Designing a minibinder against a Pontibacillus DUF4304 protein

The target is a DUF4304 domain-containing protein from Pontibacillus, possibly just one domain of it. Its site spans strands, loops and short stretches of helix, mixing aromatic and aliphatic side chains with many lysines and arginines.

Target sequence: MVNKQIVKEKTIAMMEKELDALLKAKGFSRRKNSTKYLRNFKESSQGVELTTIINPKYQSHAEAHLYPWIKIEVPNVNKIALNMVGDEKLLANKPDITLRQPLETLIPKSYQKRLFFYEDEGYLQIGEKLKFYMINWVFNFLDEVSTAKGIVKSYENKDARPLKSDQWIIYVTASYISLDEYDKAKKVLEDNFSSIGKQKRYREAFNYLDKLKKNNY

Starting binder, a helical minibinder of 64 residues: SKKRLEKYISLAIFYAAYFGDPDDDDFVDSANNLAPVTEKSLSIIKSKLRRPFSDSFIDWLLDN

The predicted pose of the binder on its target:
């Protein structure tokens, strides 16, 4: 019988064997009993976080469903984003997270399959798949899209990798503001929040930019 | 059918992890048991996700 602690221990064993050396070489660290990798720079941090669903009823014989996430935190951008919207609820009650999305959204569709753990041998095979994804797609994304400049470049290049959401639009806008690009910031809001409903929902963001432009011209 | 129920689980997993705490028991419960899988509950979750997310992303979740 498989329980949460047993699956966690097997997941950590897989991470130790297949992932720790690779992630450490890229500057990530993990506490001994954690399934989360963290990398800190002066102006940002990134996470690679492994979560599991134990004994998934939708997949017979699987001990667990592994659901990995990436996380990006850019504190200066996050602070501006919160000041701009004035309400944490508009940032999914997670104002300290610039971007969080399934790791699988960063890899080619042909590789996007649910990762299931089946008894001990399956854990190592999953580790090898994750290593391959990290090397070929995930590290590049985290390196490119972890600063205000990287975020706006991603937006300008129509990068499909970041999940399109209202929250992401707010963080793109805040990134332009952090770079003193107020006209570009206003255009992001206008282009993405053009409907009457979005204009009402994000009224404080529009007001914030109008005040900033007024005070700087 | 069972295929439709499996697709609902993908939406529930994403919703619980994105808006909640994926290390919480509520994440496991929402992914396995707690959301009764009905046409109404599926429609409600899809509506909530479509508010901030694109239709193409919601379709991706349903396929995976």
């Amino acid at each position: 019988m498989v329980n949460k602690q047993i699956v966690k221990e097997k997941t950590i064993a897989m991470m130790e064997k297949e992932l720790d050396a690779l992630l450490k070489a890229k500057g990530f660290s993990r506490r001994k009993n954690s399934t989360k990798y963290l990398r800190n720079f002066k102006e940002s941090s990134q996470g690679v976080e492994l979560t599991t669903i134990i004994n998934p009823k939708y997949q017979s014989h699987a001990e667990a469903h592994l659901y990995p996430w990436i996380k990006i935190e850019v504190p200066n951008v996050n602070k501006i984003a919160l000041n701009m919207v004035g309400d944490e609820k508009l940032l999914a009650n997670k104002p300290d997270i610039t971007l969080r999305q399934p790791l699988e959204t960063l890899i080619p569709k042909s590789y996007q399959k649910r990762l299931f753990f089946y008894e001990d041998e399956g854990y190592l095979q999953i580790g090898e798949k994750l290593k391959f994804y990290m090397i070929n797609w995930v590290f590049n994304f985290l390196d490119e899209v972890s600063t205000a400049k990287g975020i706006v470049k991603s937006y300008e290049n129509k990068d499909a990798r970041p999940l399109k959401s209202d929250q992401w639009i707010i963080y793109v806008t805040a990134s332009y503001i952090s770079l003193d690009e107020y006209d570009k910031a206003k255009k992001v809001l206008e282009d993405n929040f053009s409907s009457i409903g979005k204009q009402k929902r994000y009224r404080e963001a529009f007001n914030y930019l109008d005040k900033l432009k007024k005070n700087n011209y | 059918s069972k295929k439709r129920l499996e697709k609902y689980i993908s939406l529930a997993i994403f919703y619980a992890a994105y808006f909640g705490d994926p290390d919480d028991d509520d994440f496991v419960d929402s992914a396995n048991n707690l959301a009764p899988v009905t046409e109404k509950s599926l429609s409600i979750i899809k509506s909530k996700l479509r508010r901030p997310f694109s239709d193409s992303f919601i379709d991706w979740l349903l396929d995976n």

All structures and binding outcomes here come from a prediction model, not from experiment. Each design modifies the best design so far and is compared with it. Replaced residues always belong to the binder, and the residues they touch to the target.

We begin with Glu6Asp, Ala17Glu and Ala31Ile. Glu6 grazes Arg114, Ala17 rests on Trp69 and hydrogen-bonds through its backbone to Arg100, and Ala31 contacts Ile53. Following these replacements, predicted binding is greatly reduced, and we keep the starting binder. No reliable pose emerges. Forcing a carboxylate against Trp69 is a plausible cause, though none of the changes is tested alone.

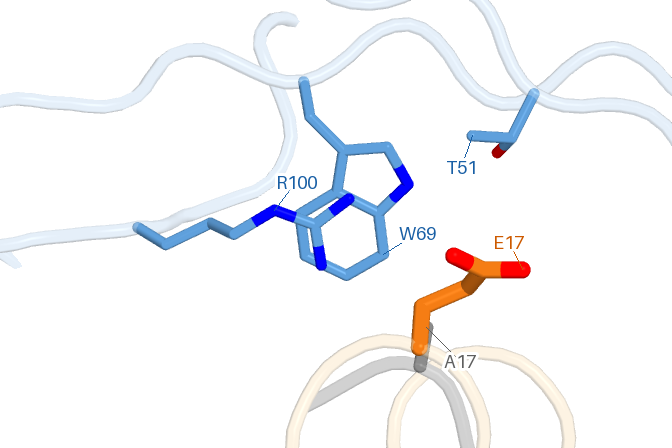
Ala17Glu beside target Thr51, Trp69 and Arg100, with the old side chain gray, the new one orange and target residues blue. Only one of the repeated predictions is pictured each time, with dashes for its possible hydrogen bonds; some don't hold up in repeat predictions, and the text doesn't count them.

Next come Ile44Lys and Asn64Arg. Ile44, in the third helix, has no lasting target contact, and the C-terminal Asn64 only brushes Gln112 and Arg114. The model estimates that the pair boosts binding, and both are kept. Lys44 still makes no steady contact, but Arg64 forms a salt bridge with Glu104, hydrogen-bonds to the Gln112 backbone and lies against Lys113. These contacts probably outweigh the nearby like charge of Arg114.

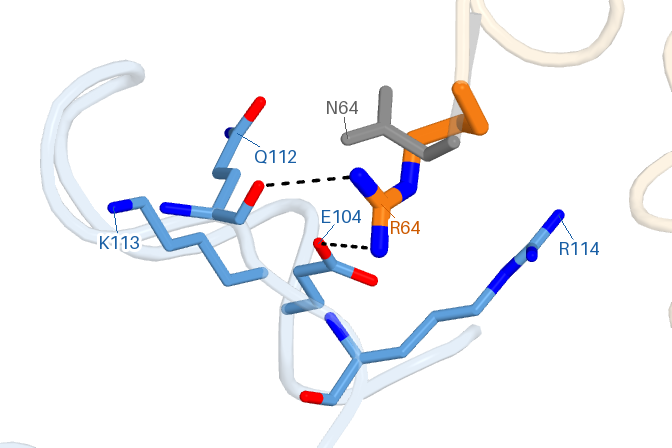
Asn64Arg with target Glu104, Gln112, Lys113 and Arg114.

The third design combines Phe53Tyr, Phe57Val and Arg64Lys. Both phenylalanines lean on Leu163, Phe53 also meets Ser165, and Arg64 pairs with Glu104. Computed binding is much weaker, so the design is dropped. The model cannot place it with confidence. Lysine keeps the charge, so I suspect disturbed packing around Leu163, although arginine's reach may matter too.

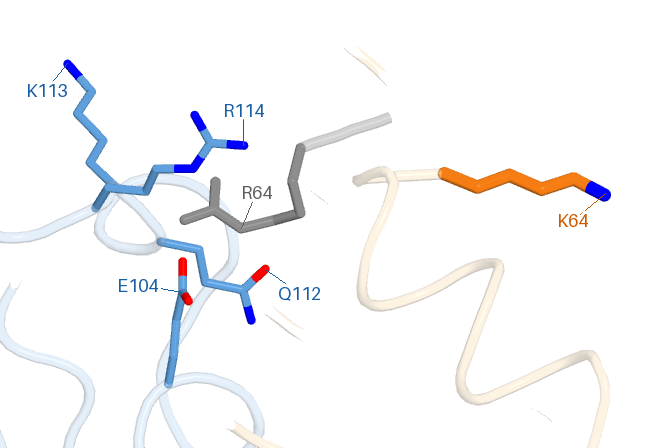
Arg64Lys, laid onto the earlier design's pose, with target Glu104, Gln112, Lys113 and Arg114.

Now take Tyr18Ser, Ala35Phe and Arg64Tyr. Tyr18 lies on Trp69 with its backbone bonded to Lys94, Ala35 just reaches Tyr58, and Arg64 holds its salt bridge. With these in place, the binder is predicted to bind far worse, and we discard them. There is no dependable pose; losing both a ring against Trp69 and the charge facing Glu104 could explain that.

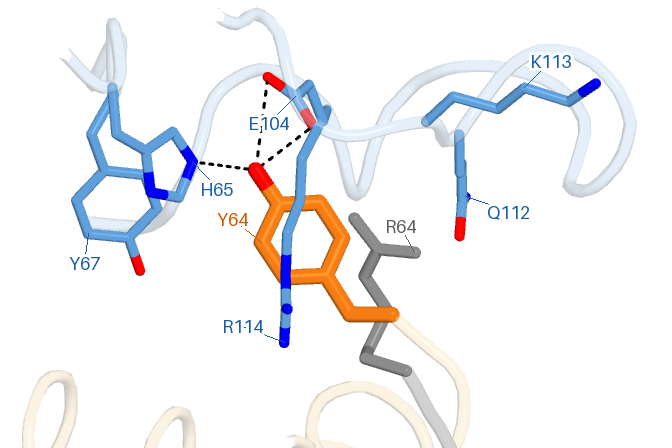
Arg64Tyr amid target residues including Glu104, Gln112 and Arg114.

Tyr18Leu and Phe19Met exchange neighboring rings in the first helix for nonaromatic, hydrophobic side chains. Tyr18 contacts Trp69 and Lys94, while Phe19 skims Ala92 and Lys94. Should these replacements be made, recognition is expected to deteriorate sharply, so neither is retained. The placement is again uncertain, suggesting that hydrophobicity alone is not enough here.

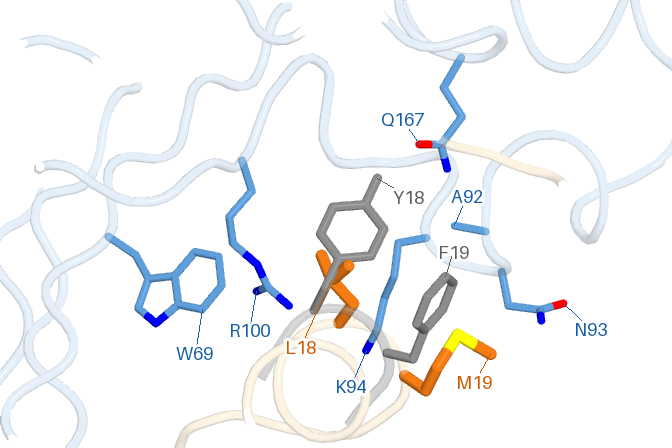
Tyr18Leu and Phe19Met near target Trp69, Ala92 and Lys94.

Phe19Glu, Pro22Asp and Phe53Glu introduce acids. The old residues sit, respectively, lightly against Ala92 and Lys94, on Thr51, and on Leu163 and Ser165. This variant is predicted to lose much of its affinity and is set aside. It finds no convincing pose. Although the site is rich in positive charge, carboxylates probably substitute poorly for nonpolar packing.

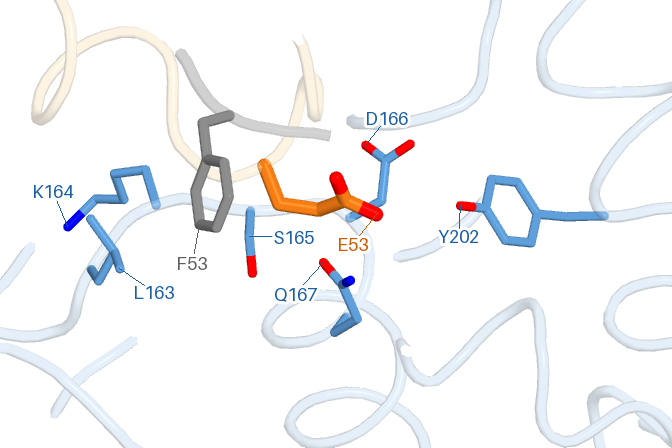
Phe53Glu, laid onto the earlier design's pose, near target Leu163, Ser165 and Asp166.

Tyr18Phe and Phe19Trp keep both positions aromatic, altering the ring on Trp69 and the one skimming Ala92. Following the change, modelled binding falls steeply, and the best design so far stands. No trustworthy pose is found. Tyr18 bonds to Lys94 through its backbone, so that bond does not explain a need for the hydroxyl. Tryptophan may simply be too large, but the effects cannot be separated.

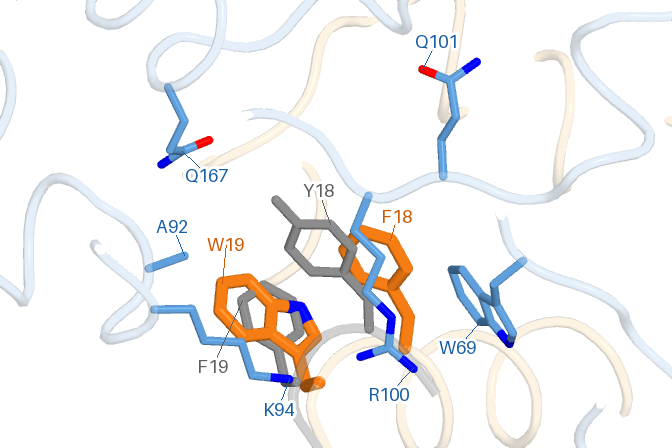
Tyr18Phe and Phe19Trp near target Trp69, Ala92 and Lys94.

Then come Ala31Val and Pro52Val. Ala31, in the second helix, touches Ile53, and Pro52, in the third, makes a backbone-to-backbone hydrogen bond with Asp166. The model estimates that binding improves, and both valines go forward. Each keeps its predecessor's contact, while binder Phe19 settles onto Ala92, and Arg64 packs against Gln112 and sits clear of the Arg114 charge. A slightly better seating of the whole binder seems the likeliest reason.

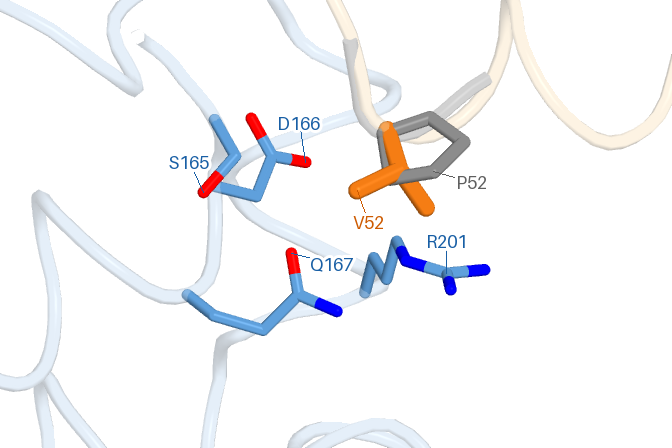
Pro52Val with target Ser165, Asp166, Gln167 and Arg201.

The next design carries Phe14Gln and Asp25Ser. Phe14 nestles against Trp69, Pro102 and Leu163, and Asp25, in a loop, forms a salt bridge with Lys4. Predicted binding is far weaker, and the pair is rejected. The model offers no firm pose. A polar amide should suit that hydrophobic patch badly, though the missing acid may contribute.

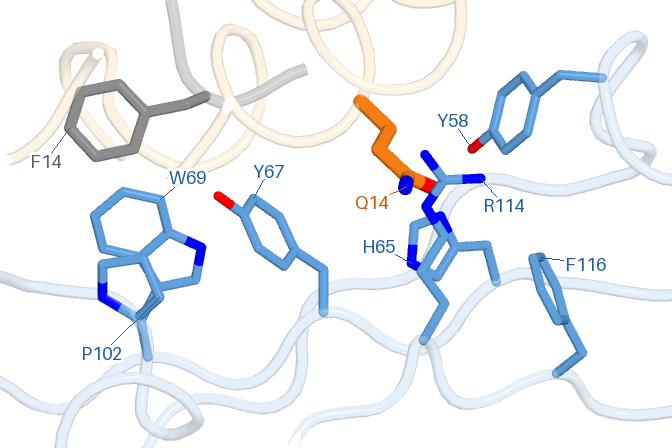
Phe14Gln, laid onto the earlier design's pose, among target residues including Tyr67, Trp69 and Pro102.

Val28Asn and Pro36Asp both fall in the second helix, where Val28 lies against Ile53 and Ile54 and Pro36 has no steady partner. With these in place, the binder is expected to bind better, and this becomes the best design so far. Asn28 keeps the packing and adds a hydrogen bond to the Ile54 backbone, while Asp36 forms a salt bridge with Lys57. Together they apparently more than repay the loss of the Asp25 bridge to Lys4 and of binder Phe27's contact with Ile53.

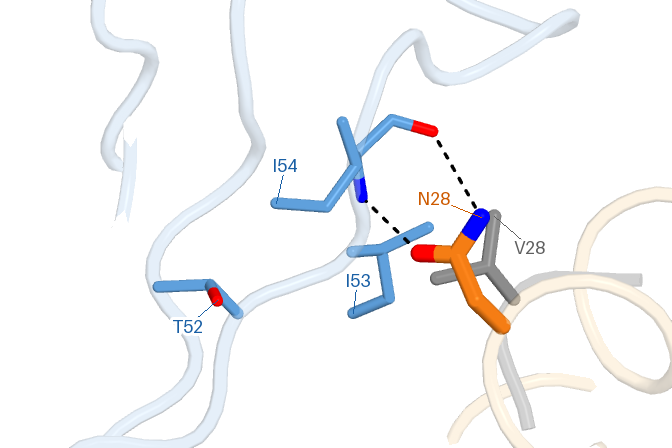
Val28Asn beside target Thr52, Ile53 and Ile54.

Phe14Leu and Phe53Met replace the ring against Trp69, Pro102 and Leu163 and the ring against Leu163 and Ser165. Should they be made, recognition is predicted to deteriorate, so we keep the phenylalanines. Met53 preserves its contacts, but Leu14 only grazes Leu163, and contacts along the first helix shift. Leucine probably underfills the space that phenylalanine occupies.

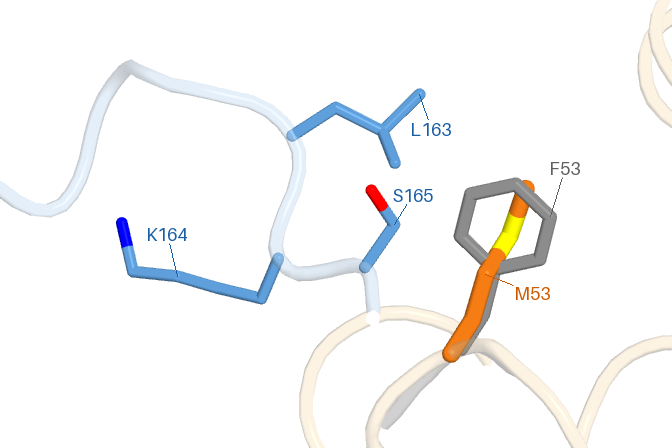
Phe53Met with target Leu163, Lys164 and Ser165.

We turn to Tyr8Leu, Phe19Tyr and Asp55Lys. Of the old residues, only Phe19 has a steady partner, Ala92. This variant is predicted to gain affinity, and all three replacements are adopted. Tyr19 stays on Ala92, and Leu8 and Lys55 make no lasting contact. Binder Asn32 gains packing on Pro56, while Ser10 loses its hydrogen bond to Arg114 and Arg64 leaves Lys113. These contacts do not explain the gain.

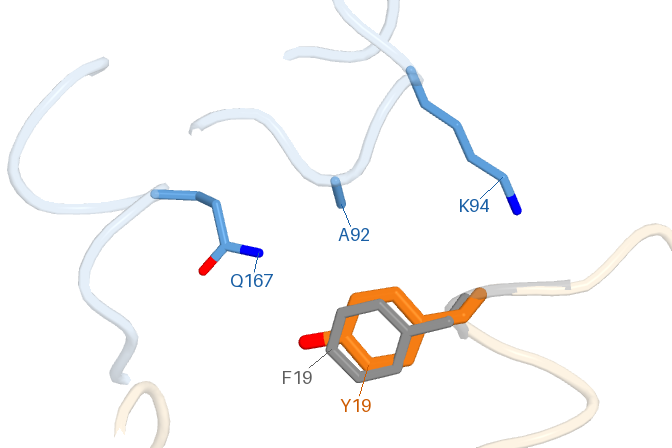
Phe19Tyr near target Ala92, Lys94 and Gln167.

Asp36His and Arg51Glu alter the acid paired with Lys57 and an arginine whose backbone bonds to Lys198. Following these replacements, computed binding is reduced, and they are dropped. His36 touches and hydrogen-bonds to Lys57, but the salt bridge is gone. Glu51 keeps the backbone bond without pairing with nearby Arg201, so the lost bridge seems to go uncompensated.

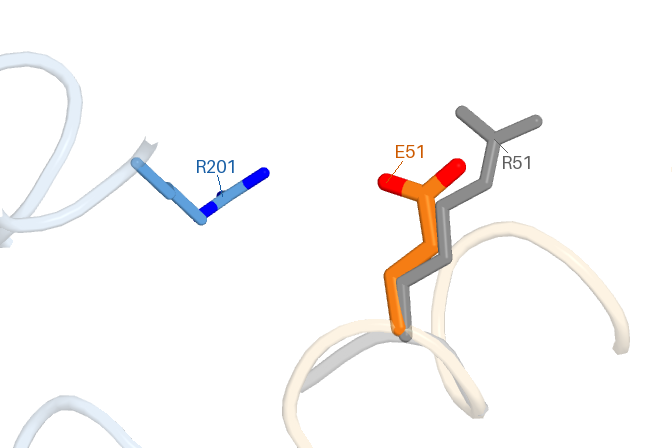
Arg51Glu near target Arg201.

Asp36Ile and Arg64His change the residues bridging to Lys57 and Glu104. The model estimates that they diminish binding, and neither is kept. Ile36 scarcely reaches Lys57, while His64 hydrogen-bonds to Glu104 and lies against Gln112 and Lys113. Some packing is gained elsewhere, but apparently too little to replace the charge pairs.

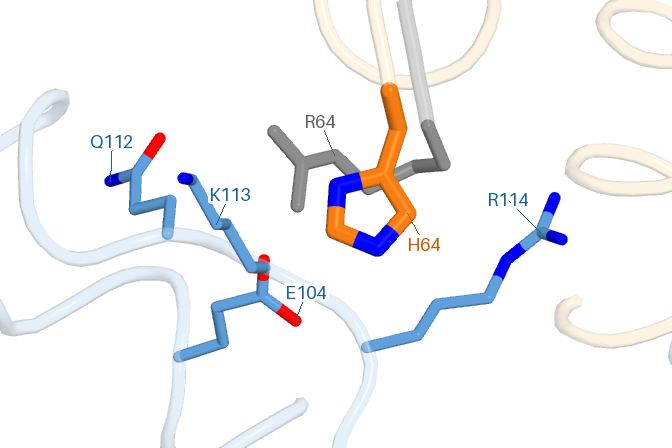
Arg64His with target Glu104, Gln112, Lys113 and Arg114.

Next are Asn28Phe and Arg64Asn. Asn28 contacts Ile53 and Ile54 and bonds to the latter's backbone, while Arg64 pairs with Glu104. Predicted binding is much weaker, and the design is abandoned. Phe28 rests on Thr51 and Ile53, and Asn64 makes only a backbone bond to Arg114. Both original polar links vanish, and the bulky ring may crowd its binder neighbors, since Phe27 leaves Thr51 and Val31 leaves Ile53.

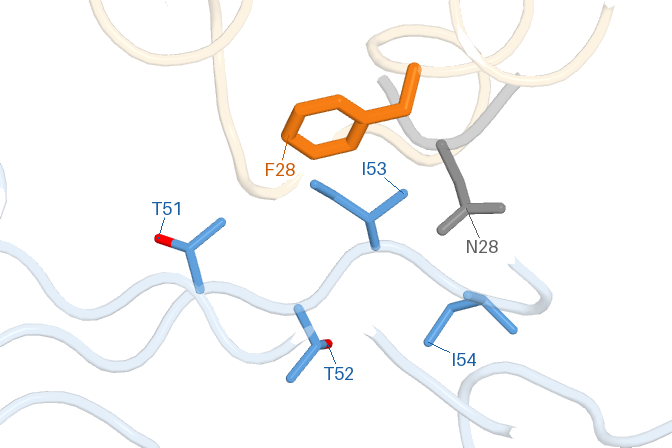
Asn28Phe beside target Thr51, Thr52, Ile53 and Ile54.

Ala16Val changes a first-helix residue with no steady target contact. With it in place, the binder is predicted to bind better, and it is retained. Val16 has no steady partner either, and the only new contact is binder Arg64 against Arg114. The gain belongs to this replacement but looks indirect, perhaps arising from packing within the binder.

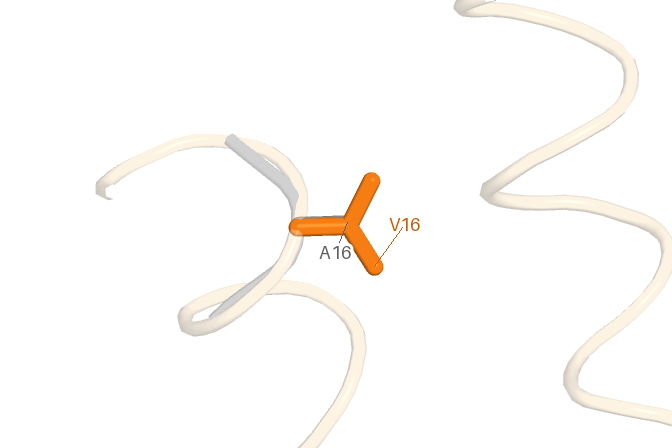
Ala16Val, with no target residue close enough to be drawn.

That design is the best overall, with a confidently modelled interface and far better predicted binding than the start. It carries Tyr8Leu, Ala16Val, Phe19Tyr, Val28Asn, Ala31Val, Pro36Asp, Ile44Lys, Pro52Val, Asp55Lys and Asn64Arg.

Final binder: SKKRLEKLISLAIFYVAYYGDPDDDDFNDSVNNLADVTEKSLSKIKSKLRRVFSKSFIDWLLDR

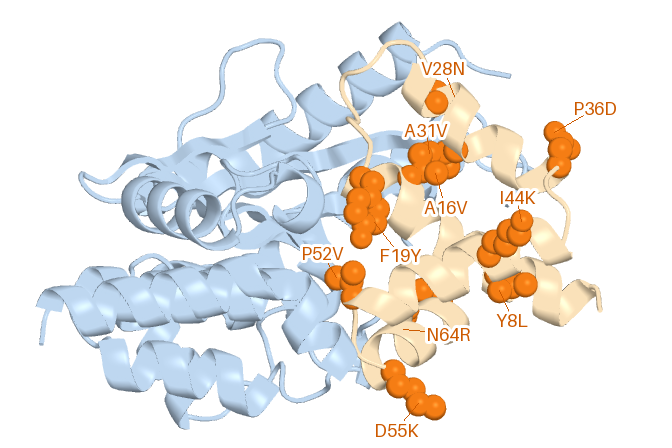
The final complex, target pale blue and binder pale orange, with side chains that differ from the start as orange spheres.

The predictions favor a hydrophobic center, with binder Phe14, a small Ala17 and Tyr18 against target Trp69, Phe53 and Phe57 on target Leu163, and phenylalanine or tyrosine at 19 beside target Ala92. Binder Ile9, Ile13 and Trp60 also line the interface but remain untested. In the second helix, the preference is for compact Asn28 and Val31 against target Ile53, with Asn28 and the unchanged Asn32 bonding to the target backbone. Charges fare best with a specific partner: binder Asp36 with target Lys57, and Arg64 with target Glu104. The predictions argue against polar or smaller substitutes for the central rings, acids on nonpolar patches, a bulky ring at 28, and giving up those salt bridges. Since nearly all replacements come in groups, these preferences for individual positions remain inferences.